Varying a nanobody against an Arabidopsis defensin-like protein

A histidine on an exposed strand marked the centre of the site on putative defensin-like protein 237 from Arabidopsis thaliana, offering both its ring and its backbone to a nanobody. All structures and outcomes described here were computed, and none was tested in the laboratory.

Target sequence: QAKKKRCPIGLHTYGKCGTDRAKFCFSEIESKLSFSKQVLNTISSCRCDDDRQGNKDLYWCQCDRREGRPCPAN

Starting nanobody: EVQLVESGGRLVRTGGSLRLSCAASGYTFPKSAMGWFRQAPGKEREVVAAINQEGEFLWYADSVKGRFTISRDNAKNTVYLQMNSLKPEDTAVYYCARNRNNFALTANFPQYDYWGQGTQVTVSS

Backbone model:
């Protein structure tokens, strides 16, 4: 059976990903967002993509979850 | 169609507290990440706080961190902003908005596809 995908957590704000993208992304989630310790322990497998828009540098962080609910239907 | 309606804005004194509500309605309201923004006269609309679809992750602008609390009640399709220790610089029209990407927390204004009409908050000296 295919595992049901848990809904990821995303953060999209000003900055650049840098060279260690996964570590940067986890650090940004941990430092910028508020959540319980139980929720923190569900965060895994982070990636970061740069998203320059005009003269502004933004990034997309996205981290998988080991636990949590599936994403709502689109 | 989805509609967002803010309420609770009013005149308060410096140091006061206020709770804003954002009620969502429509024939279907899927859980989405939501944000509160504010716009003061002559300024660009800026993010105040954001919350993911299940309320597990919260984000606050530095200027309000520790004073404002975002929350949601999905059974009532309502998002709240509790504002404490209000300052004159908090004076603005406050808008709630739905994130186009239903799980991400974003400061980027164009990522929000539905907006309320706004509620005025005025903080006097």
């Amino acid at each position: 059976q295919a595992k049901k995908k848990r809904c990821p957590i995303g953060l999209h704000t000003y900055g650049k990903c840098g060279t260690d993208r996964a570590k940067f992304c986890f650090s940004e989630i941990e430092s910028k967002l508020s959540f319980s310790k139980q929720v923190l322990n569900t965060i895994s497998s982070c990636r970061c993509d740069d998203d320059r828009q005009g003269n502004k540098d933004l990034y997309w962080c996205q981290c998988d979850r080991r636990e949590g609910r599936p994403c709502p239907a689109n | 169609e989805v509609q967002l309606v803010e309420s609770g804005g009013r005149l308060v004194r410096t140091g006061g507290s206020l709770r804003l509500s954002c009620a969502a309605s429509g024939y279907t309201f899927p859980k989405s990440a939501m944000g509160w923004f504010r716009q003061a006269p002559g300024k660009e609309r800026e993010v105040v706080a954001a919350i993911n679809q299940e309320g597990e992750f919260l984000w606050y602008a530095d200027s309000v961190k520790g004073r404002f609390t975002i929350s949601r009640d999905n059974a009532k399709n309502t998002v709240y902003l509790q504002m404490n220790s209000l300052k004159p610089e908090d004076t603005a029209v406050y808008y709630c908005a739905r994130n186009r990407n239903n799980f991400a927390l974003t400061a980027n204004f164009p990522q929000y596809d539905y907006w309320g009409q706004g509620t005025q908050v005025t903080v006097s000296s």

Residues are numbered sequentially along each chain, without an antibody numbering scheme. The histidine was target His12. In the nanobody's CDR3 loop, Leu105 and Ala107 made backbone hydrogen bonds to its strand, while Phe103 lay against target Cys7 through Gly10. In CDR2, Phe57 covered a hydrophobic patch around target Ile9 and Phe35, and Glu54 and Glu56 formed salt bridges with target Arg69 and Arg65, respectively. Each mutant was built on the best nanobody so far, called the baseline, and compared with it.

The first mutant changed phenylalanine 57 to leucine, phenylalanine 103 to leucine and alanine 104 to threonine, and scored far below the baseline. Both rings had rested on target Ile9 and its surroundings, and Ala104 on target Gly10 and Trp60. The mutant could not be placed reliably, so lost aromatic packing was only a plausible explanation.

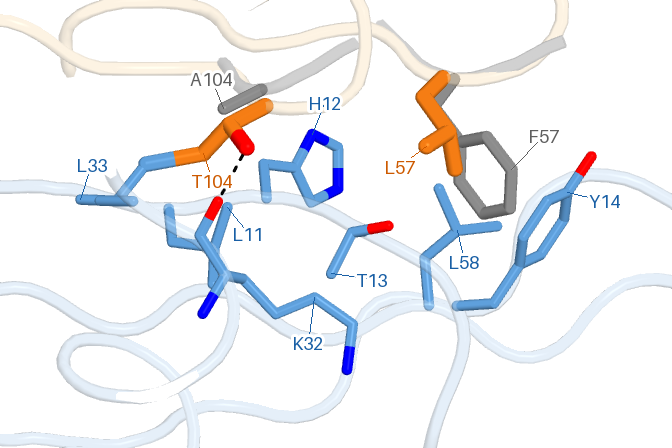
Phenylalanine 57 to leucine and alanine 104 to threonine, with the old binder laid onto the new pose, old side chains gray, new ones orange, and target residues including Leu11, His12 and Leu33 blue. Each close-up shows one of several predicted models, with close polar atoms joined by dashes; some don't hold up in repeat predictions, and the text doesn't count them.

Changing phenylalanine 57 to valine alone gave a probable loss in predicted binding. Valine still met target Ile9, Leu33 and Phe35 but no longer reached Val39, Ile43 or Arg65, suggesting that the shorter side chain left part of the patch uncovered.

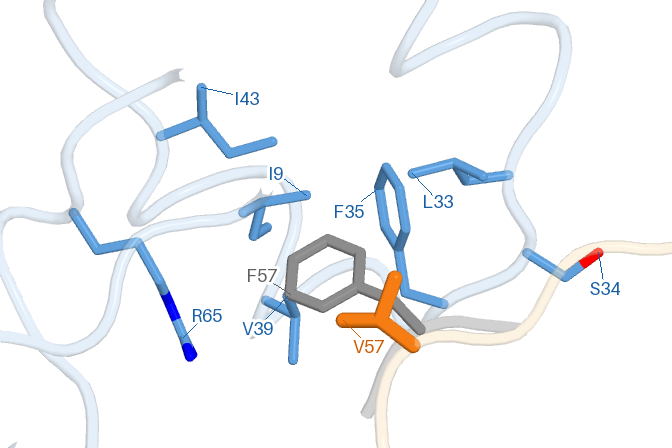
Phenylalanine 57 to valine, with target Ile9, Leu33, Phe35, Val39, Ile43 and Arg65.

With glutamate 56 to methionine, leucine 58 to threonine and tryptophan 59 to serine, the modelled interface deteriorated sharply. The original residues had supplied the salt bridge to target Arg65, a backbone hydrogen bond to target Ser34, and packing on target Leu11, Thr13 and Leu33. Removing a charge and a large ring together may have undermined CDR2, but no dependable pose emerged to confirm it.

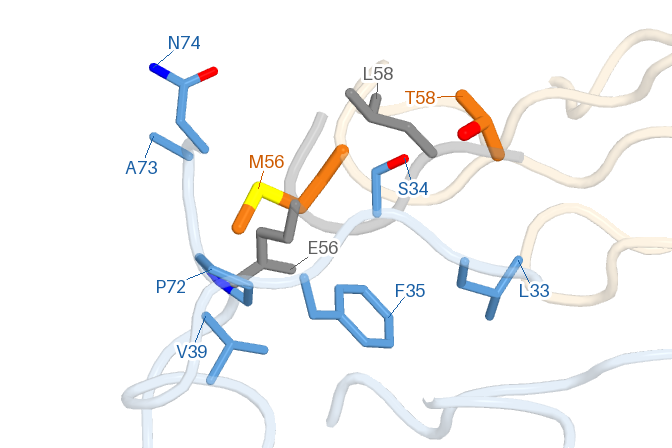
Glutamate 56 to methionine and leucine 58 to threonine, with target Leu33, Ser34, Phe35 and Val39.

Alanine 107 to leucine left predicted binding about the same and was not kept. The backbone hydrogen bond to target His12 survived and the leucine added contact with target Thr13. That may have been offset nearby, where binder Thr106 lost its bond to the His12 backbone.

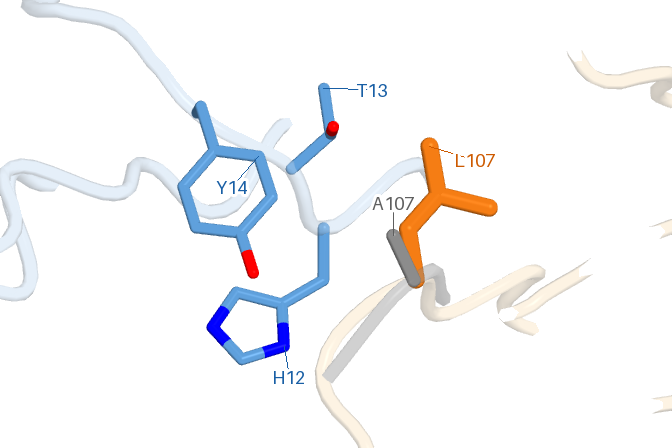
Alanine 107 to leucine, with target His12, Thr13 and Tyr14.

Together, proline 30 to serine, asparagine 108 to valine and glutamine 111 to phenylalanine were predicted to weaken binding. Val108 retained contact with target Leu58 but gave up the asparagine's packing on target His12 and its hydrogen bond to target Gln53. Phe111 met the same partners as the glutamine, and Ser30 only grazed target Pro72. Position 108 showed the clearest losses, though its effect was not isolated.

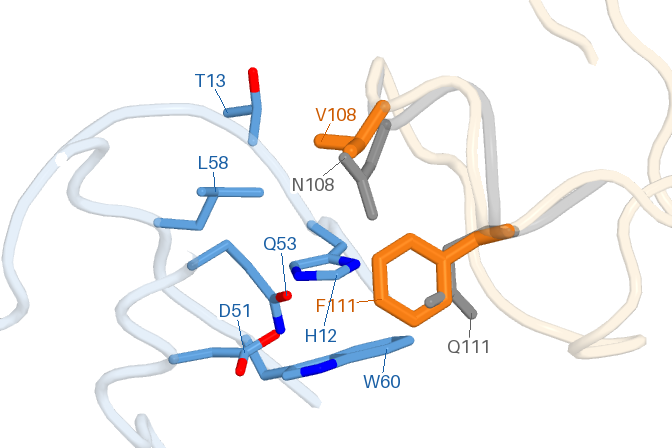
Glutamine 111 to phenylalanine and asparagine 108 to valine, with target His12, Gln53, Leu58 and Trp60.

A mutant carrying alanine 104 to histidine scored level with the baseline, which stayed in place. Histidine kept the contacts with target Gly10 and Trp60, reached Leu11, and hydrogen-bonded to Gln62 and the Cys61 backbone. There was evidently room for a larger residue, but the extra bonds brought no clear benefit, perhaps because polar groups must shed water to form them.

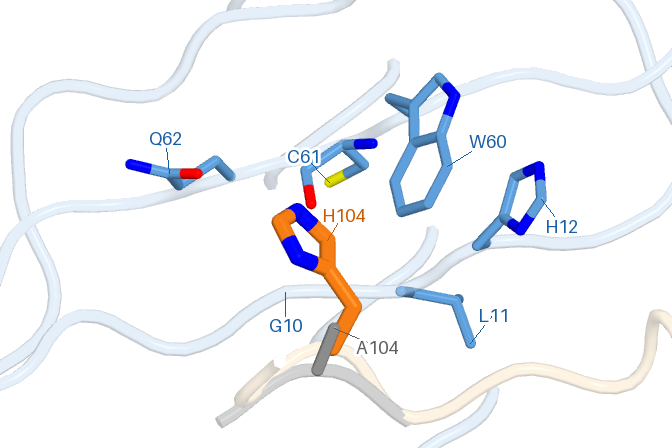
Alanine 104 to histidine, with target Gly10, Leu11, Trp60, Cys61 and Gln62.

Combining proline 30 to leucine, asparagine 52 to phenylalanine, leucine 105 to serine and asparagine 108 to phenylalanine produced a large predicted loss. Pro30 and Asn52 had made little or no contact, whereas Leu105 had paired with the target strand and touched target Leu33, and Asn108 had rested on target His12. Disruption of CDR3 was a reasonable guess, but the new pose was too uncertain to interpret.

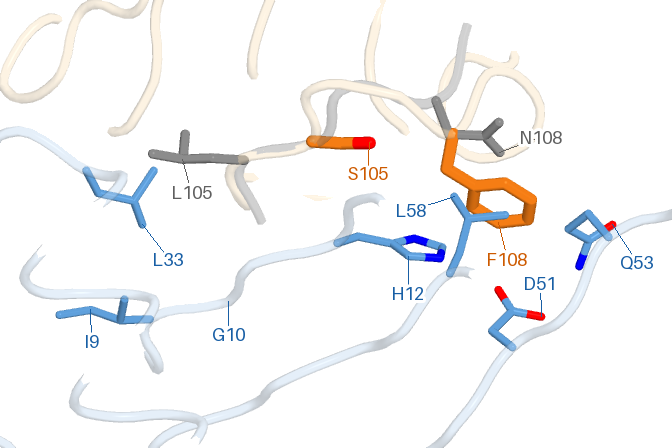
Asparagine 108 to phenylalanine and leucine 105 to serine, with target Gly10, His12, Leu33 and Leu58.

With serine 32 to tyrosine, glutamine 53 to tryptophan, alanine 104 to isoleucine and threonine 106 to serine, the modelled interface improved, and all four changes entered the baseline. Where the glutamine had only brushed the target, Trp53 packed against its Cys7, Arg69 and Pro72, a surface suited to a broad ring. Tyr32 skimmed target Asn74, Ile104 kept the alanine's partners, and Ser106 held the target His12 side chain while losing the bond to its backbone. Binder Phe103 also gained a backbone hydrogen bond with target Gly10, and framework Glu44 a salt bridge with target Lys56. No single change could be credited.

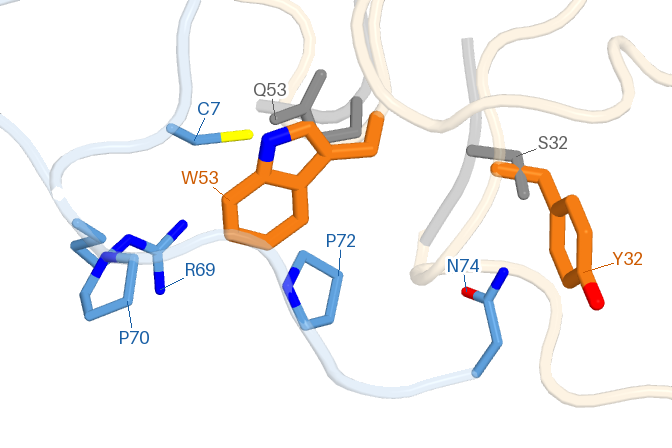
Glutamine 53 to tryptophan and serine 32 to tyrosine, with target Cys7, Arg69, Pro72 and Asn74.

Glutamate 54 to aspartate was predicted to strengthen binding and was carried forward. Both acids formed a salt bridge with target Arg69, so the shorter one may have held it with less loss of flexibility. Elsewhere, binder Trp59 picked up target Lys32 while Trp53 left target Cys7, an exchange that did not obviously explain the gain.

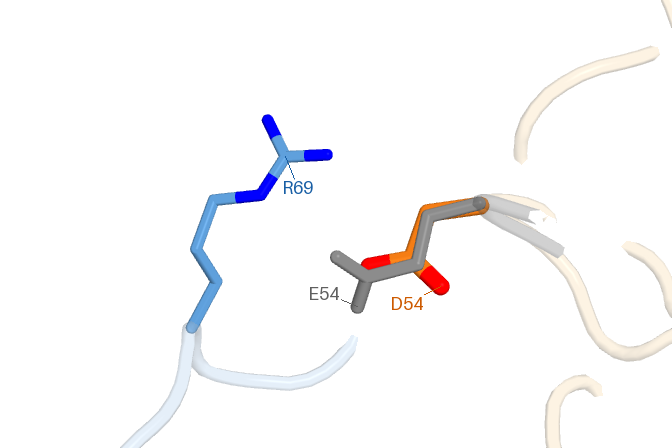
Glutamate 54 to aspartate, with target Arg69.

The next mutant joined phenylalanine 57 to tyrosine, isoleucine 104 to glutamine and serine 106 to phenylalanine, and scored far below the baseline. Tyr57 hydrogen-bonded to the target Gly10 backbone but withdrew from Val39, Ile43 and Arg65. Gln104 traded packing on target Trp60 for a bond to Gln62, and Phe106 reached that tryptophan but lacked the hydroxyl that had bonded to target His12. The new contacts apparently could not make up for those displaced.

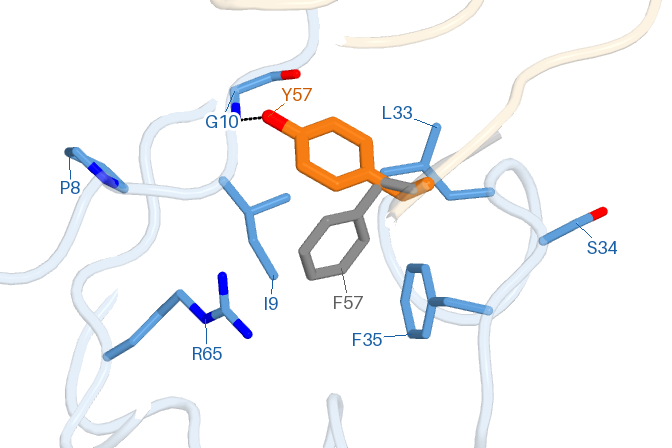
Phenylalanine 57 to tyrosine, with target Ile9, Gly10, Leu33, Phe35 and Arg65.

Changing leucine 105 to isoleucine was predicted to diminish binding. Isoleucine preserved the backbone pairing and the contact with target Leu33, and added target Leu11, but binder Trp59 lost its packing on target Leu11 and Thr13. A side chain branching closer to the backbone may have fitted less comfortably between its neighbours.

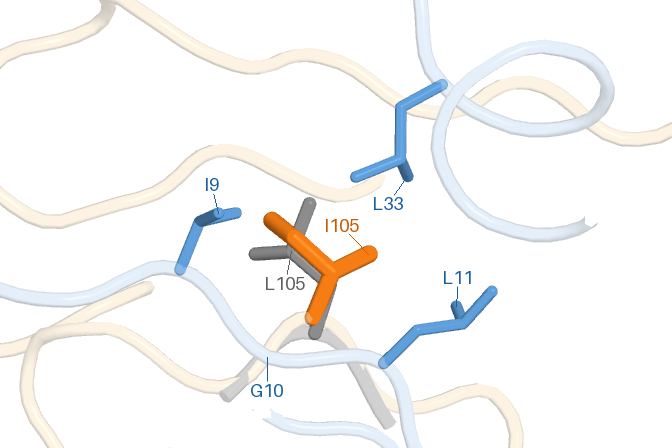
Leucine 105 to isoleucine, with target Ile9, Gly10, Leu11 and Leu33.

Asparagine 102 to glycine made no appreciable difference to the prediction and was set aside. The asparagine had lain against target Cys71 and Pro72, whereas glycine made no lasting contact. Either that packing contributed little, or new contacts from binder Trp53, Asp54 and Phe57 compensated.

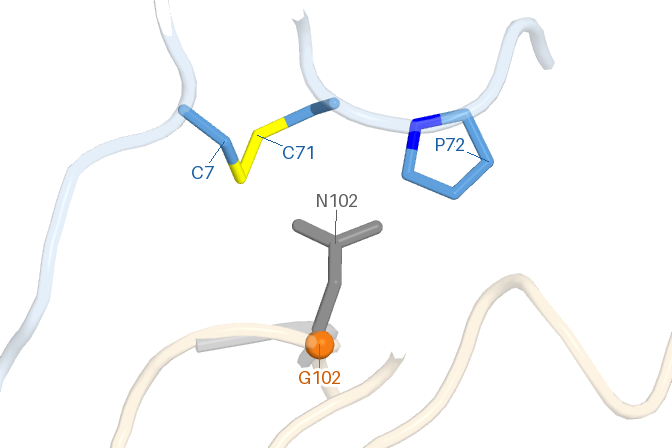
Asparagine 102 to glycine, with target Cys7, Cys71 and Pro72.

With glutamate 56 to leucine, predicted binding held steady, and the baseline kept its glutamate. The salt bridge to target Arg65 and the packing on target Val39 disappeared, as did the bridge from binder Asp54. New hydrogen bonds from binder Lys65 and Ser106 to the target backbone may have balanced these losses.

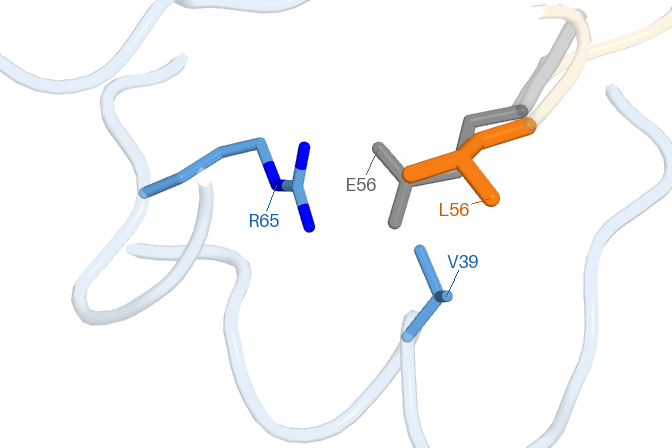
Glutamate 56 to leucine, with target Val39 and Arg65.

Combining phenylalanine 57 to valine, asparagine 108 to isoleucine and phenylalanine 109 to proline gave a slight predicted gain and a new baseline. Val57 again covered only target Ile9, Leu33 and Phe35. Ile108 kept the asparagine's contacts with target His12 and Leu58 and extended to Thr13 and Tyr14, while position 109 had no stable contact before or after. Since the valine alone had probably been unfavorable earlier, its companions may have outweighed it, although the surrounding residues had also changed since then.

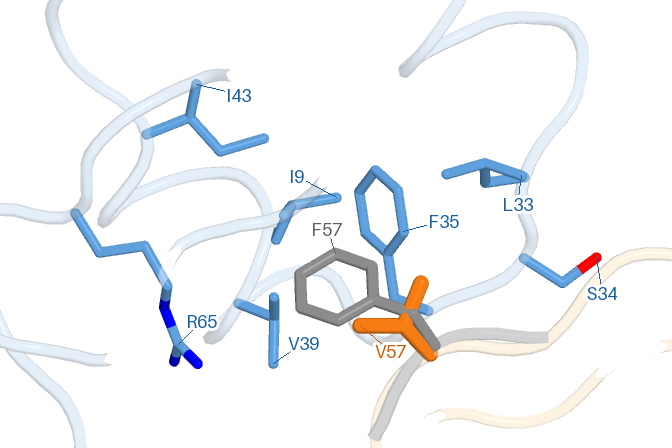
Phenylalanine 57 to valine, with target Ile9, Leu33, Ser34, Phe35 and Val39.

After asparagine 102 to threonine, phenylalanine 103 to methionine, leucine 105 to histidine and isoleucine 108 to leucine, the modelled interface deteriorated greatly. Thr102 kept the same partners, but Met103 lost target Cys7, Ile9 and Cys71, and neither it nor His105 retained a backbone bond to target Gly10. Leu108 also let go of target Thr13 and Tyr14. The pattern suggested that CDR3 had loosened along the strand.

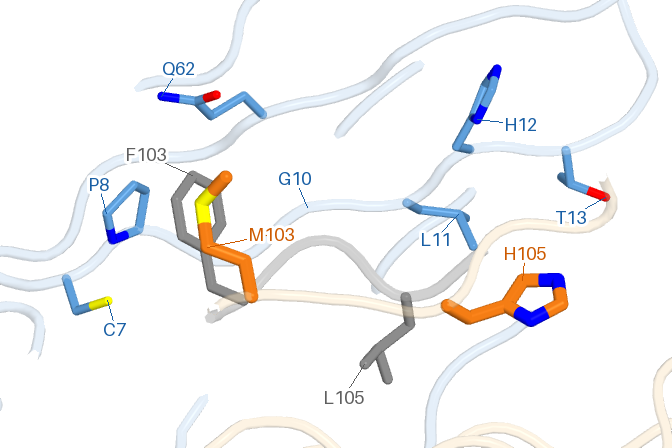
Phenylalanine 103 to methionine and leucine 105 to histidine, with target Pro8, Gly10, Leu11, His12 and Gln62.

Phenylalanine 103 to isoleucine scored below the baseline. Isoleucine still touched target Cys7, Pro8 and Cys71, but lost Ile9, Gln62 and the backbone bond to Gly10. Hydrophobic character alone seemed insufficient here, with the ring's reach and flat shape probably helping to seat the loop.

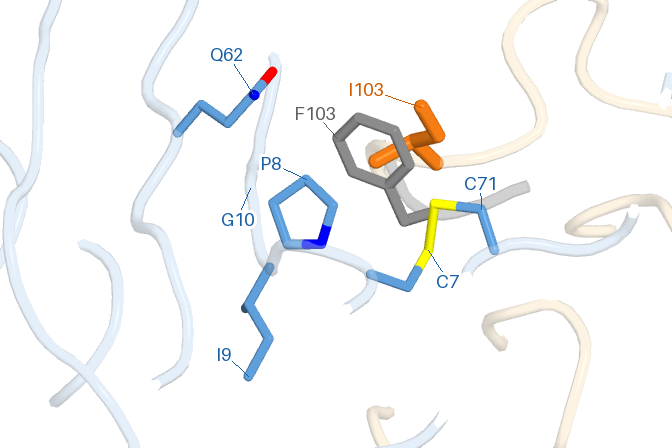
Phenylalanine 103 to isoleucine, with target Cys7, Pro8, Ile9, Gly10, Gln62 and Cys71.

Changing tryptophan 53 to phenylalanine left predicted binding essentially unchanged, and tryptophan stayed. The smaller ring kept target Pro72 and exchanged Arg69 for Cys7, suggesting that either aromatic residue could cover this surface.

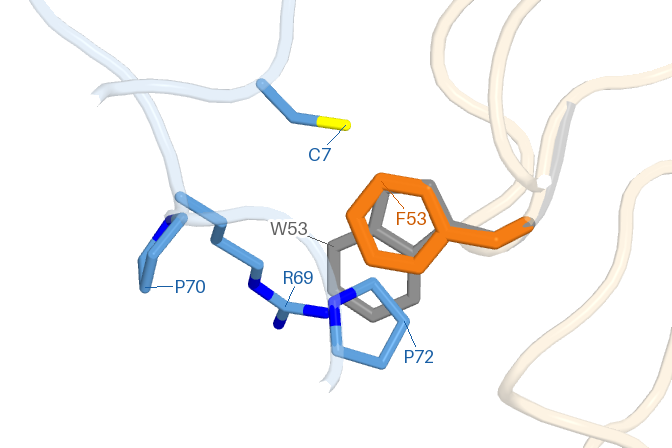
Tryptophan 53 to phenylalanine, with target Cys7, Arg69, Pro70 and Pro72.

Together, tryptophan 59 to glutamate, phenylalanine 103 to valine and glutamine 111 to valine were predicted to weaken binding severely. Glu59 kept target Leu33 but lost Leu11 and Thr13. Val103 preserved the backbone bond to target Gly10 yet packed only on Pro8, and Val111 scarcely reached target Trp60, where the glutamine had rested. Shrinking all three side chains probably removed too much packing.

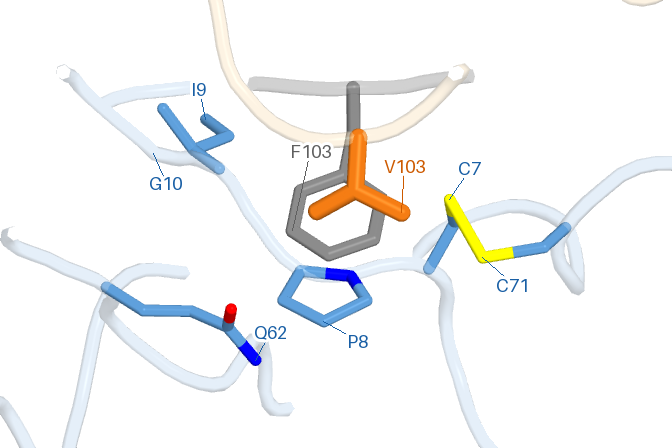
Phenylalanine 103 to valine, with target Cys7, Pro8, Ile9, Gly10, Gln62 and Cys71.

The best design overall was the mutant that brought in Val57, Ile108 and Pro109, on top of Tyr32, Trp53, Asp54, Ile104 and Ser106. It scored far above the starting nanobody, and its interface was predicted with confidence.

Its sequence: EVQLVESGGRLVRTGGSLRLSCAASGYTFPKYAMGWFRQAPGKEREVVAAINWDGEVLWYADSVKGRFTISRDNAKNTVYLQMNSLKPEDTAVYYCARNRNNFILSAIPPQYDYWGQGTQVTVSS

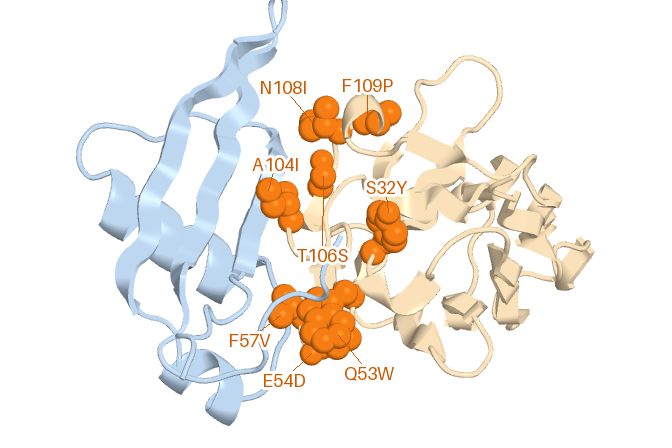
The whole final complex, with the target pale blue, the nanobody pale orange and side chains that differ from the start as orange spheres.

The predictions favored a binder whose CDR3 backbone, at positions 103, 105 and 107, paired with target Gly10 and His12. Single changes supported phenylalanine at 103 and leucine at 105 over isoleucine, and aspartate over glutamate at 54, opposite target Arg69. Combined changes gave less direct support for an aromatic ring at 53, tryptophan at 59, a small hydroxyl residue at 106 and isoleucine at 104 and 108. Position 57 suited a hydrophobic side chain, with phenylalanine probably ahead of valine when compared alone, while 56, 102, 104 and 107 each tolerated a quite different residue. The predictions argued against trimming several large contact residues at once, disturbing the backbone pairing, or giving up established packing for an extra hydrogen bond.